# Design review of a nanobody against Aquifex aeolicus tRNA-specific adenosine deaminase

Target deaminase: MGKEYFLKVALREAKRAFEKGEVPVGAIIVKEGEIISKAHNSVEELKDPTAHAEMLAIKEACRRLNTKYLEGCELYVTLEPCIMCSYALVLSRIEKVIFSALDKKHGGVVSVFNILDEPTLNHRVKWEYYPLEEASELLSEFFKKLRNNII

Starting nanobody: QVQLVESGGGLVQAGGSLRLSCAASGFTSDNYYMAWFRRAPGKEREFVAAIRWSNGRAFYTDSVKGRFTISRDHAKNTVSLQMNSLRPEDTAVYYCAARNSEYEDDFDWYYWGQGTRVTVSA

Structure prediction before any mutation:
């Protein structure tokens, strides 16, 4: 199973968020080729400003593996993690994050900050930008609807 | 209107180097990304490297890290791709691309050059 396969699974989660009126971000955590957790953005549903796809996926993976550290795990997410989620990856000791769209306003990896590359951190999360047109299109469609007061 | 013009493509032997250039015009702010994509014969376009114009931060696809360097020249409004240690699998048409930070289209690559051909012989 390749990066694109896992990102497409995360994209299905993003589409579920879209249907609920959430910012359409989906995330999955994979260990040894097996999907451990899947989540999507749930800020409005849970009334929780930290209920980002990454946060929920990390929490579920830790629960399923009965551990606080996700060593050997990779996170696949449809949008560049923000500063909060970027540091949550460091805390969880995830090995790598792969993301499909850049977030020019809130991106914590390359766009606004470089959290994962900060030299003083005690864990190095590898990262990769793997663009998927469908992920970007879904995000653009959501924010067009929001601007036009449809949602 | 944004216009992107690539140059510097050509034929080079494996292990050699080549420098691509992209001249950009028509941007109204410095809040944009410039990127290189490539398309090998019979394949989809793939991401190679990007640079954020405002702060010079660059990032790369894994297969070119350590071999390719993207850079910007503010004075000339150009972006360059220095390609070292070239391999036959780097053979492709290379496209300059850009996205600017208008809120309507924040997530898409909307501006494309015509492409410049790079051929790496064994």
């Amino acid at each position: 199973m390749g990066k694109e396969y896992f990102l497409k699974v995360a994209l299905r989660e993003a589409k579920r968020a879209f249907e609920k009126g959430e910012v359409p971000v989906g995330a999955i955590i994979v260990k040894e080729g097996e999907i451990i957790s899947k989540a999507h953005n749930s800020v409005e549903e849970l009334k929780d400003p930290t209920a980002h796809a990454e946060m929920l996926a990390i929490k579920e993976a830790c629960r399923r593996l009965n551990t606080k550290y996700l060593e050997g795990c990779e996170l696949y997410v449809t949008l560049e993690p923000c500063i909060m989620c970027s540091y949550a990856l460091v805390l969880s000791r995830i090995e790598k994050v792969i993301f499909s769209a850049l977030d020019k306003k809130h991106g914590g990896v390359v766009s606004v900050f470089n959290i994962l590359d900060e030299p003083t951190l005690n864990h190095r999360v590898k990262w990769e930008y793997y663009p998927l047109e469908e992920a970007s299109e879904l995000l653009s469609e959501f924010f067009k609807k929001l601007r036009n007061n449809i949602i | 209107q944004v216009q992107l013009v690539e140059s510097g493509g050509g034929l080079v032997q494996a292990g050699g180097s080549l420098r691509l250039s992209c001249a950009a015009s028509g941007f109204t702010s410095d809040n944009y990304y410039m990127a290189w994509f490539r398309r090998a014969p019979g394949k989809e376009r793939e991401f190679v490297a990007a640079i954020r114009w405002s702060n010079g931060r660059a990032f790369y696809t894994d297969s070119v890290k350590g071999r390719f360097t993207i850079s910007r020249d503010h004075a000339k409004n150009t972006v360059s791709l220095q390609m070292n240690s070239l391999r036959p699998e780097d053979t492709a048409v290379y496209y300059c691309a850009a996205r600017n930070s208008e809120y309507e289209d924040d997530f898409d690559w909307y501006y494309w050059g015509q492409g410049t051909r790079v051929t790496v012989s064994a």

The site spanned a target loop from Leu102 to Asn114, a strand bearing Trp127 and Tyr129, and a helix bearing Ser136 and Phe143. The nanobody's CDR1 and CDR2 met the loop, CDR2 and the framework covered the strand, and CDR3 reached all three. Each chain is numbered sequentially, without an antibody scheme. All structures and binding effects described here were computed, not measured.

1. R52K/R99L/W109Y changed binder residues Arg52, hydrogen-bonded to the target's Ser111 backbone, Arg99, grazing its Leu102, and Trp109, hydrogen-bonded to its Tyr129. The set was predicted to be harmless, and the starting design remained the template. Lys52 and Tyr109 kept those bonds, probably explaining the tolerance, while Leu99 settled against target Leu102.

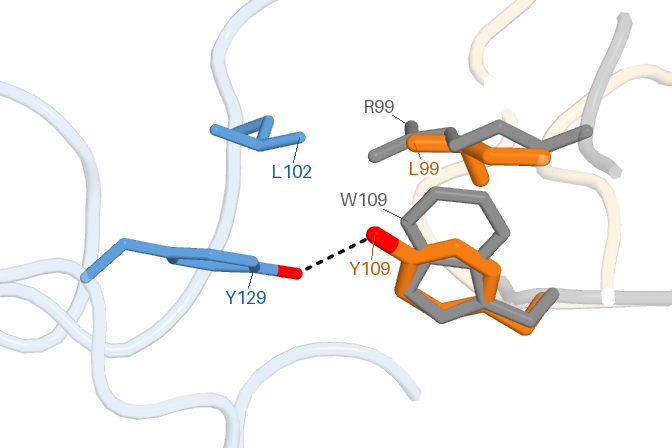
W109Y and R99L near target Leu102 and Tyr129, with old side chains gray, new ones orange and target residues blue. Each close-up shows one of several predicted models, with close polar atoms joined by dashes; the description keeps to bonds found in a majority of the models.

2. D108L/Y110K replaced binder Asp108, which brushed target Ser136, Glu137 and Ser140, and binder Tyr110, which brushed Ser140. This candidate was a far better predicted binder and became the template. Leu108 lay against target Ser136 and Glu137, while Lys110 made no lasting contact. Removing negative charge near Glu137 may have helped, but neither substitution was tested alone.

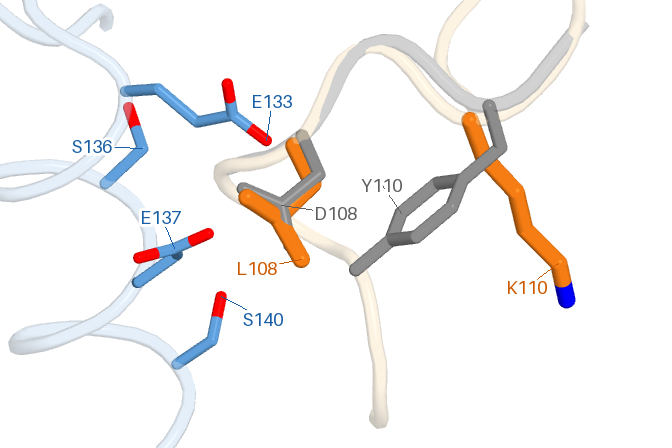
D108L and Y110K beside target Ser136, Glu137 and Ser140.

3. Y103D/F107Y altered binder Tyr103, which had no stable partner, and Phe107, nestled among target Leu79, Ser136, Leu139, Ser140 and Phe143. Predicted binding hardly moved, so the template stayed. Asp103 gained a salt bridge to target Arg147 and a backbone hydrogen bond to target Lys104. Tyr107 kept most of the ring's contacts, suggesting that either aromatic fitted.

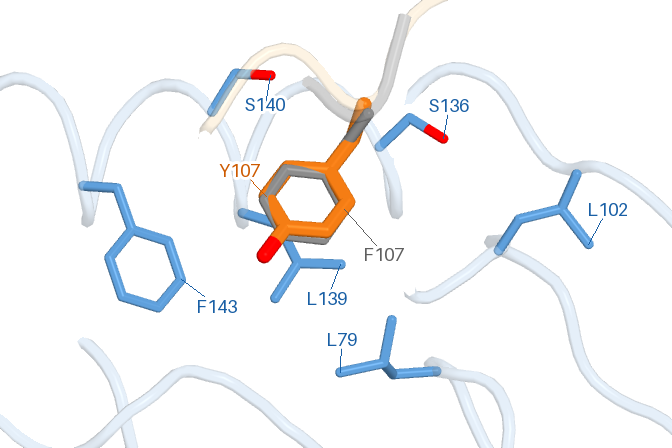
F107Y among target Leu79, Ser136, Leu139 and Phe143.

4. Y33S/Y103E replaced binder Tyr33, which touched target Leu102 and hydrogen-bonded to Ser111, and the binder's unengaged Tyr103. The pair was predicted to be harmful and was dropped. Glu103 bonded through its backbone to target Lys104, but Ser33 lost contact and binder Arg52 released Ser111. Losing the ring's reach to the target loop was a plausible cause.

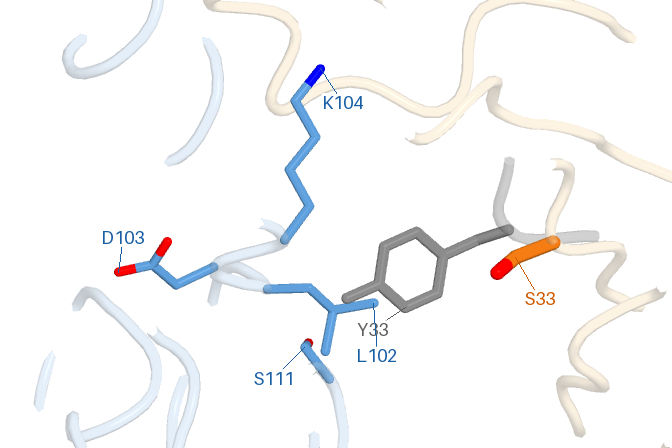
Y33S near target Leu102, Lys104 and Ser111.

5. R52L/A58T/S101T changed binder Arg52, bonded to the target's Ser111 backbone, Ala58, out of contact, and Ser101, resting against target Lys104. A better predicted binder resulted and became the template. Leu52 leaned on Ser111, Thr101 added a backbone hydrogen bond to Lys104, and Thr58 remained unengaged. A closer fit to the loop may have contributed, though the individual effects were unresolved.

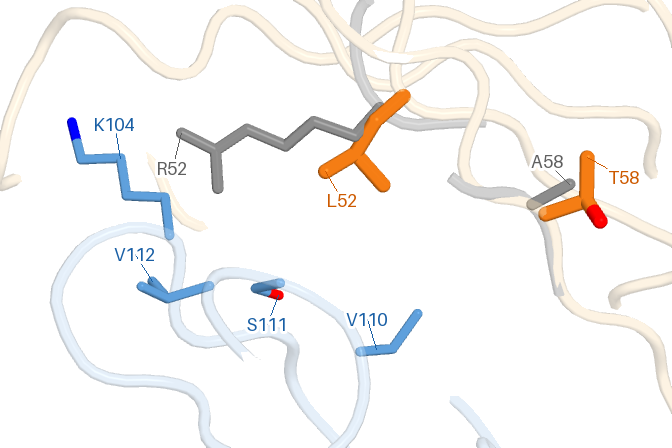
R52L and A58T near target Val110, Ser111 and Val112.

6. S29T/M34V altered the binder's Ser29 and Met34, neither in steady contact. The candidate was predicted to be neutral and was not kept. Both new residues stayed off the target, which probably explained the result, although salt bridges rearranged around CDR3.

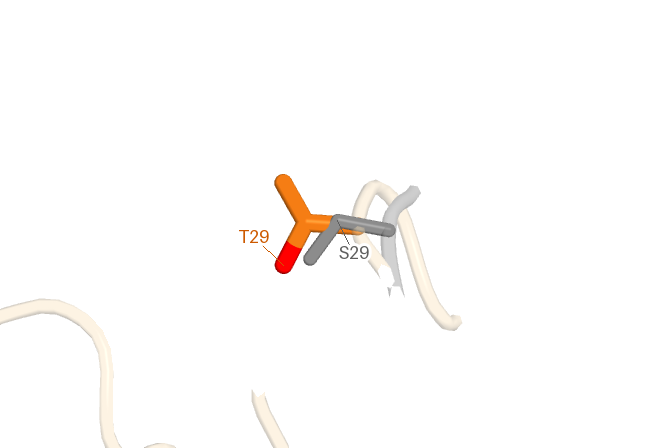
S29T, with no target residue close enough to draw.

7. Y33N/D105N replaced binder Tyr33, which met target Leu102, Lys104 and Ser111, and binder Asp105, which contacted target Ser140, Phe143 and Lys144 and formed a salt bridge with Arg147. This was a poorer predicted binder, and the template stood. Asn33 lost the loop, and Asn105 retained only Phe143. Either the missing ring or the missing charge could have been responsible.

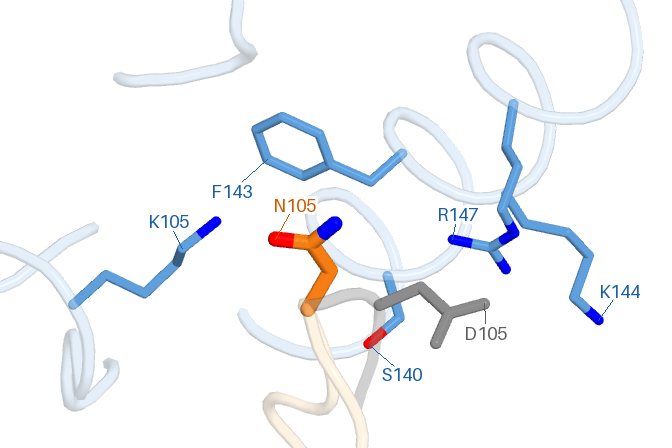
D105N beside target Ser140, Phe143, Lys144 and Arg147.

8. R99K/W109P changed binder Arg99 and Trp109, hydrogen-bonded respectively to the target's Leu102 backbone and Tyr129. The substitutions were predicted to be very harmful and were discarded. The complex could not be modelled reliably, leaving the new contacts unknown. Proline restricts the backbone and cannot donate a hydrogen bond, so it may have disrupted CDR3, though Lys99 could have contributed.

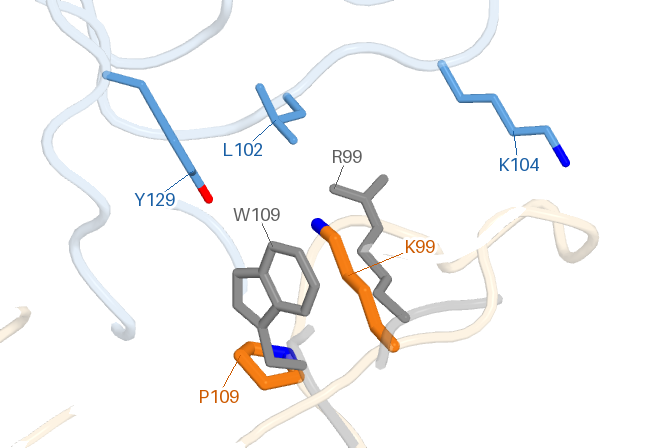
W109P and R99K with target Leu102, Lys104 and Tyr129.

9. Y33G/R57F/D106Y replaced binder Tyr33, against target Leu102, Lys104 and Ser111; binder Arg57, bonded to target Asn114 and the backbone from Val110 to Val112; and binder Asp106, skimming target Ser140. Predicted binding was about level, leaving the template unchanged. The nanobody shifted: Gly33 made no steady contact, Phe57 covered target Val110 and Asn114, and Tyr106 engaged target Asp103, Lys104 and Lys105. These aromatic contacts may have offset the losses.

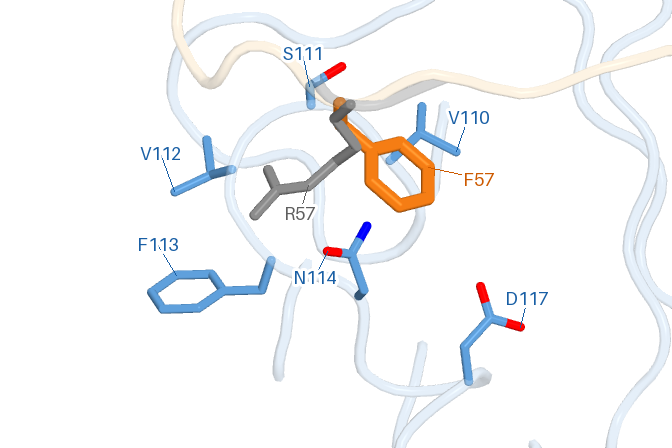
R57F near target Val110, Val112 and Asn114.

10. W53R/R99L changed binder Trp53, which had no steady partner, and Arg99, bonded to the target's Leu102 backbone. The pair was predicted to be slightly helpful and entered the template. Arg53 stayed unengaged, Leu99 grazed target Lys104, and binder Asp106 gained a backbone bond to that lysine, while binder Tyr33 lost its bond to target Ser111. These contacts did not clearly explain the gain.

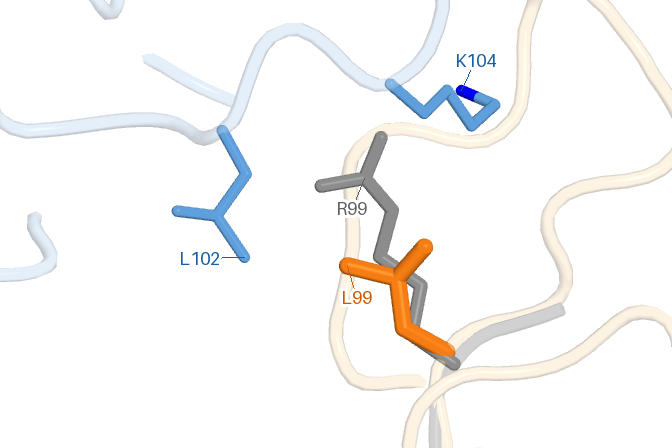
R99L beside target Leu102 and Lys104.

11. L52R/T58A/L108D restored starting residues in place of binder Leu52, against target Ser111, the binder's unengaged Thr58, and its Leu108, against target Ser136 and Glu137. The reversal was predicted to be harmless but was not adopted. Arg52 bonded to the backbone of target Lys104 and Ser111. Asp108 bonded to target Ser140 and the Glu137 backbone, perhaps balancing repulsion from that glutamate. Leu108 thus appeared dispensable here, despite the large gain in candidate 2.

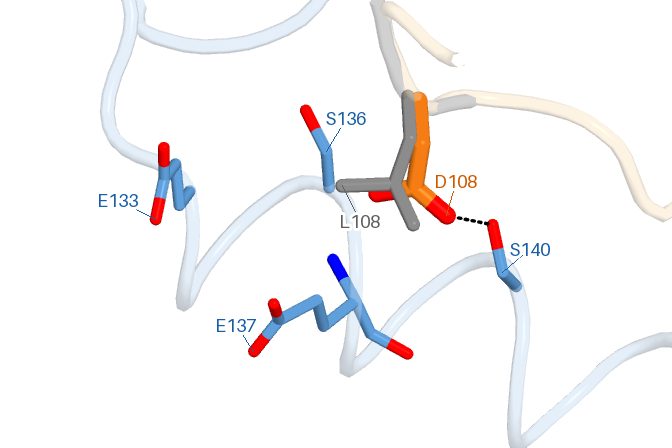
L108D near target Ser136, Glu137 and Ser140.

12. T101W/E104D altered binder Thr101, resting on target Lys104, and binder Glu104, salt-bridged to target Lys105. Little change in binding was predicted, and the template was retained. Trp101 only brushed Lys104, and Asp104 touched Lys105 without the salt bridge, suggesting that neither original interaction was essential.

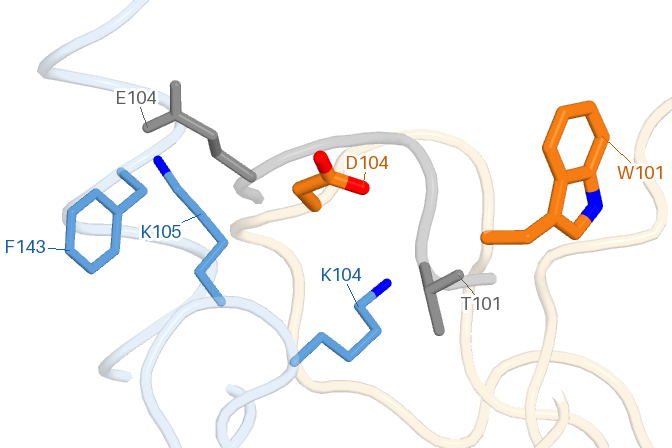
E104D and T101W near target Lys104, Lys105 and Phe143.

13. L52K/L108D replaced the binder leucines lying against target Ser111 and against target Ser136 and Glu137. The result was a poorer predicted binder and was set aside. Lys52 bonded to the Ser111 backbone, Asp108 bonded as in candidate 11, and binder Lys110 approached the like-charged target Lys144. Only positions 52 and 58 differed from candidate 11, so lysine's failure to reach target Lys104, as arginine had there, may have mattered.

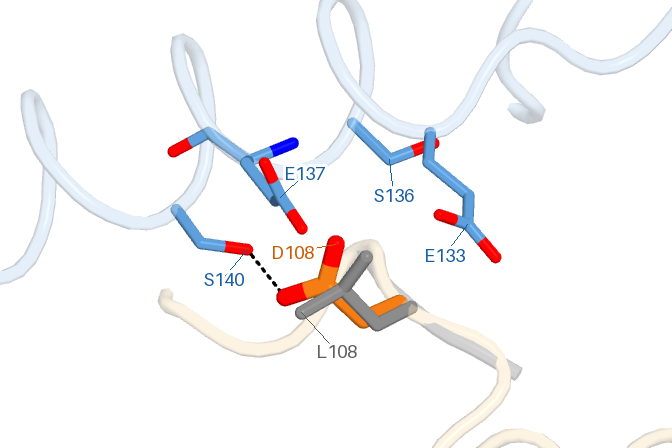
L108D with target Glu133, Ser136, Glu137 and Ser140.

14. L52V/F59K/L99Q changed binder Leu52, against target Ser111; binder Phe59, seated among target Leu102, Val110, Trp127 and Tyr129; and binder Leu99, grazing target Lys104. This candidate was a far poorer predicted binder and was rejected. Val52 scarcely reached Ser111, Gln99 hydrogen-bonded to Lys104, and Lys59 lost Leu102 and Val110. Placing a charge in that hydrophobic patch was the likeliest cause, though it was not isolated.

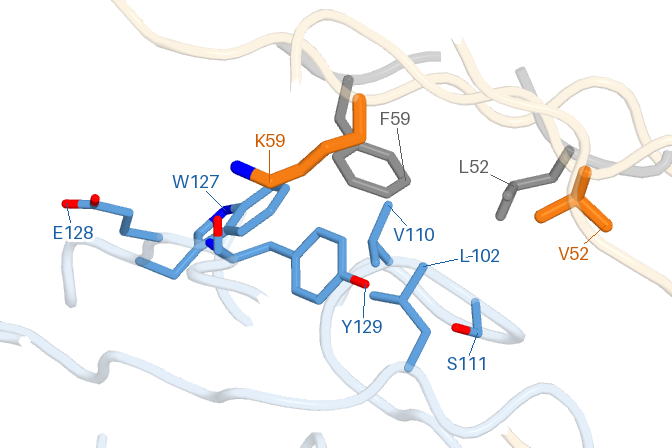
F59K and L52V among target Leu102, Val110, Ser111, Trp127 and Tyr129.

The best design was candidate 10, a far better predicted binder than the start, with a confidently modelled interface. It carried R52L/W53R/A58T/R99L/S101T/D108L/Y110K.

Final nanobody: QVQLVESGGGLVQAGGSLRLSCAASGFTSDNYYMAWFRRAPGKEREFVAAILRSNGRTFYTDSVKGRFTISRDHAKNTVSLQMNSLRPEDTAVYYCAALNTEYEDDFLWKYWGQGTRVTVSA

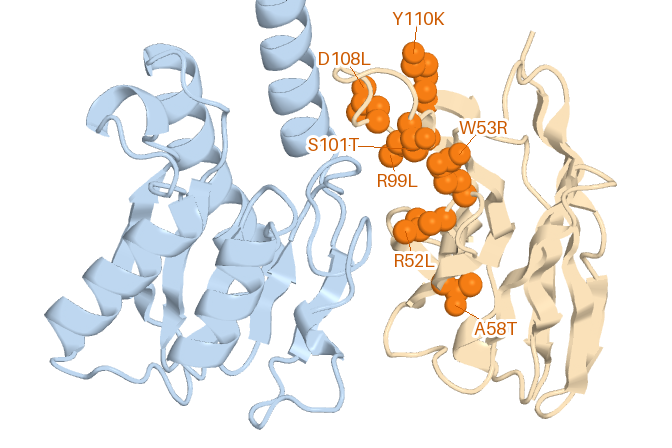
The final complex, with the target pale blue, the binder pale orange and substituted side chains as orange spheres.

For this target, the predictions favored aromatic anchors on the binder: Phe59 in the hydrophobic patch between loop and strand, phenylalanine or tyrosine at 107 against the helix, and tryptophan or tyrosine at 109 to bond with target Tyr129. Binder Phe37 and Phe47, never varied, covered target Pro131. The predictions also supported keeping binder Tyr33 against the loop and binder Asp105 opposite target Arg147.

The clearest predicted gains came from binder Leu108 with Lys110, and from Leu52 with Thr58 and Thr101, although restoring positions 52, 58 and 108 together was tolerated. The binder changes to avoid, each seen only alongside other substitutions, were lysine at 59, proline at 109, loss of the acid at 105, Lys52 paired with Asp108, and a small residue at 33 without new aromatic contacts to compensate.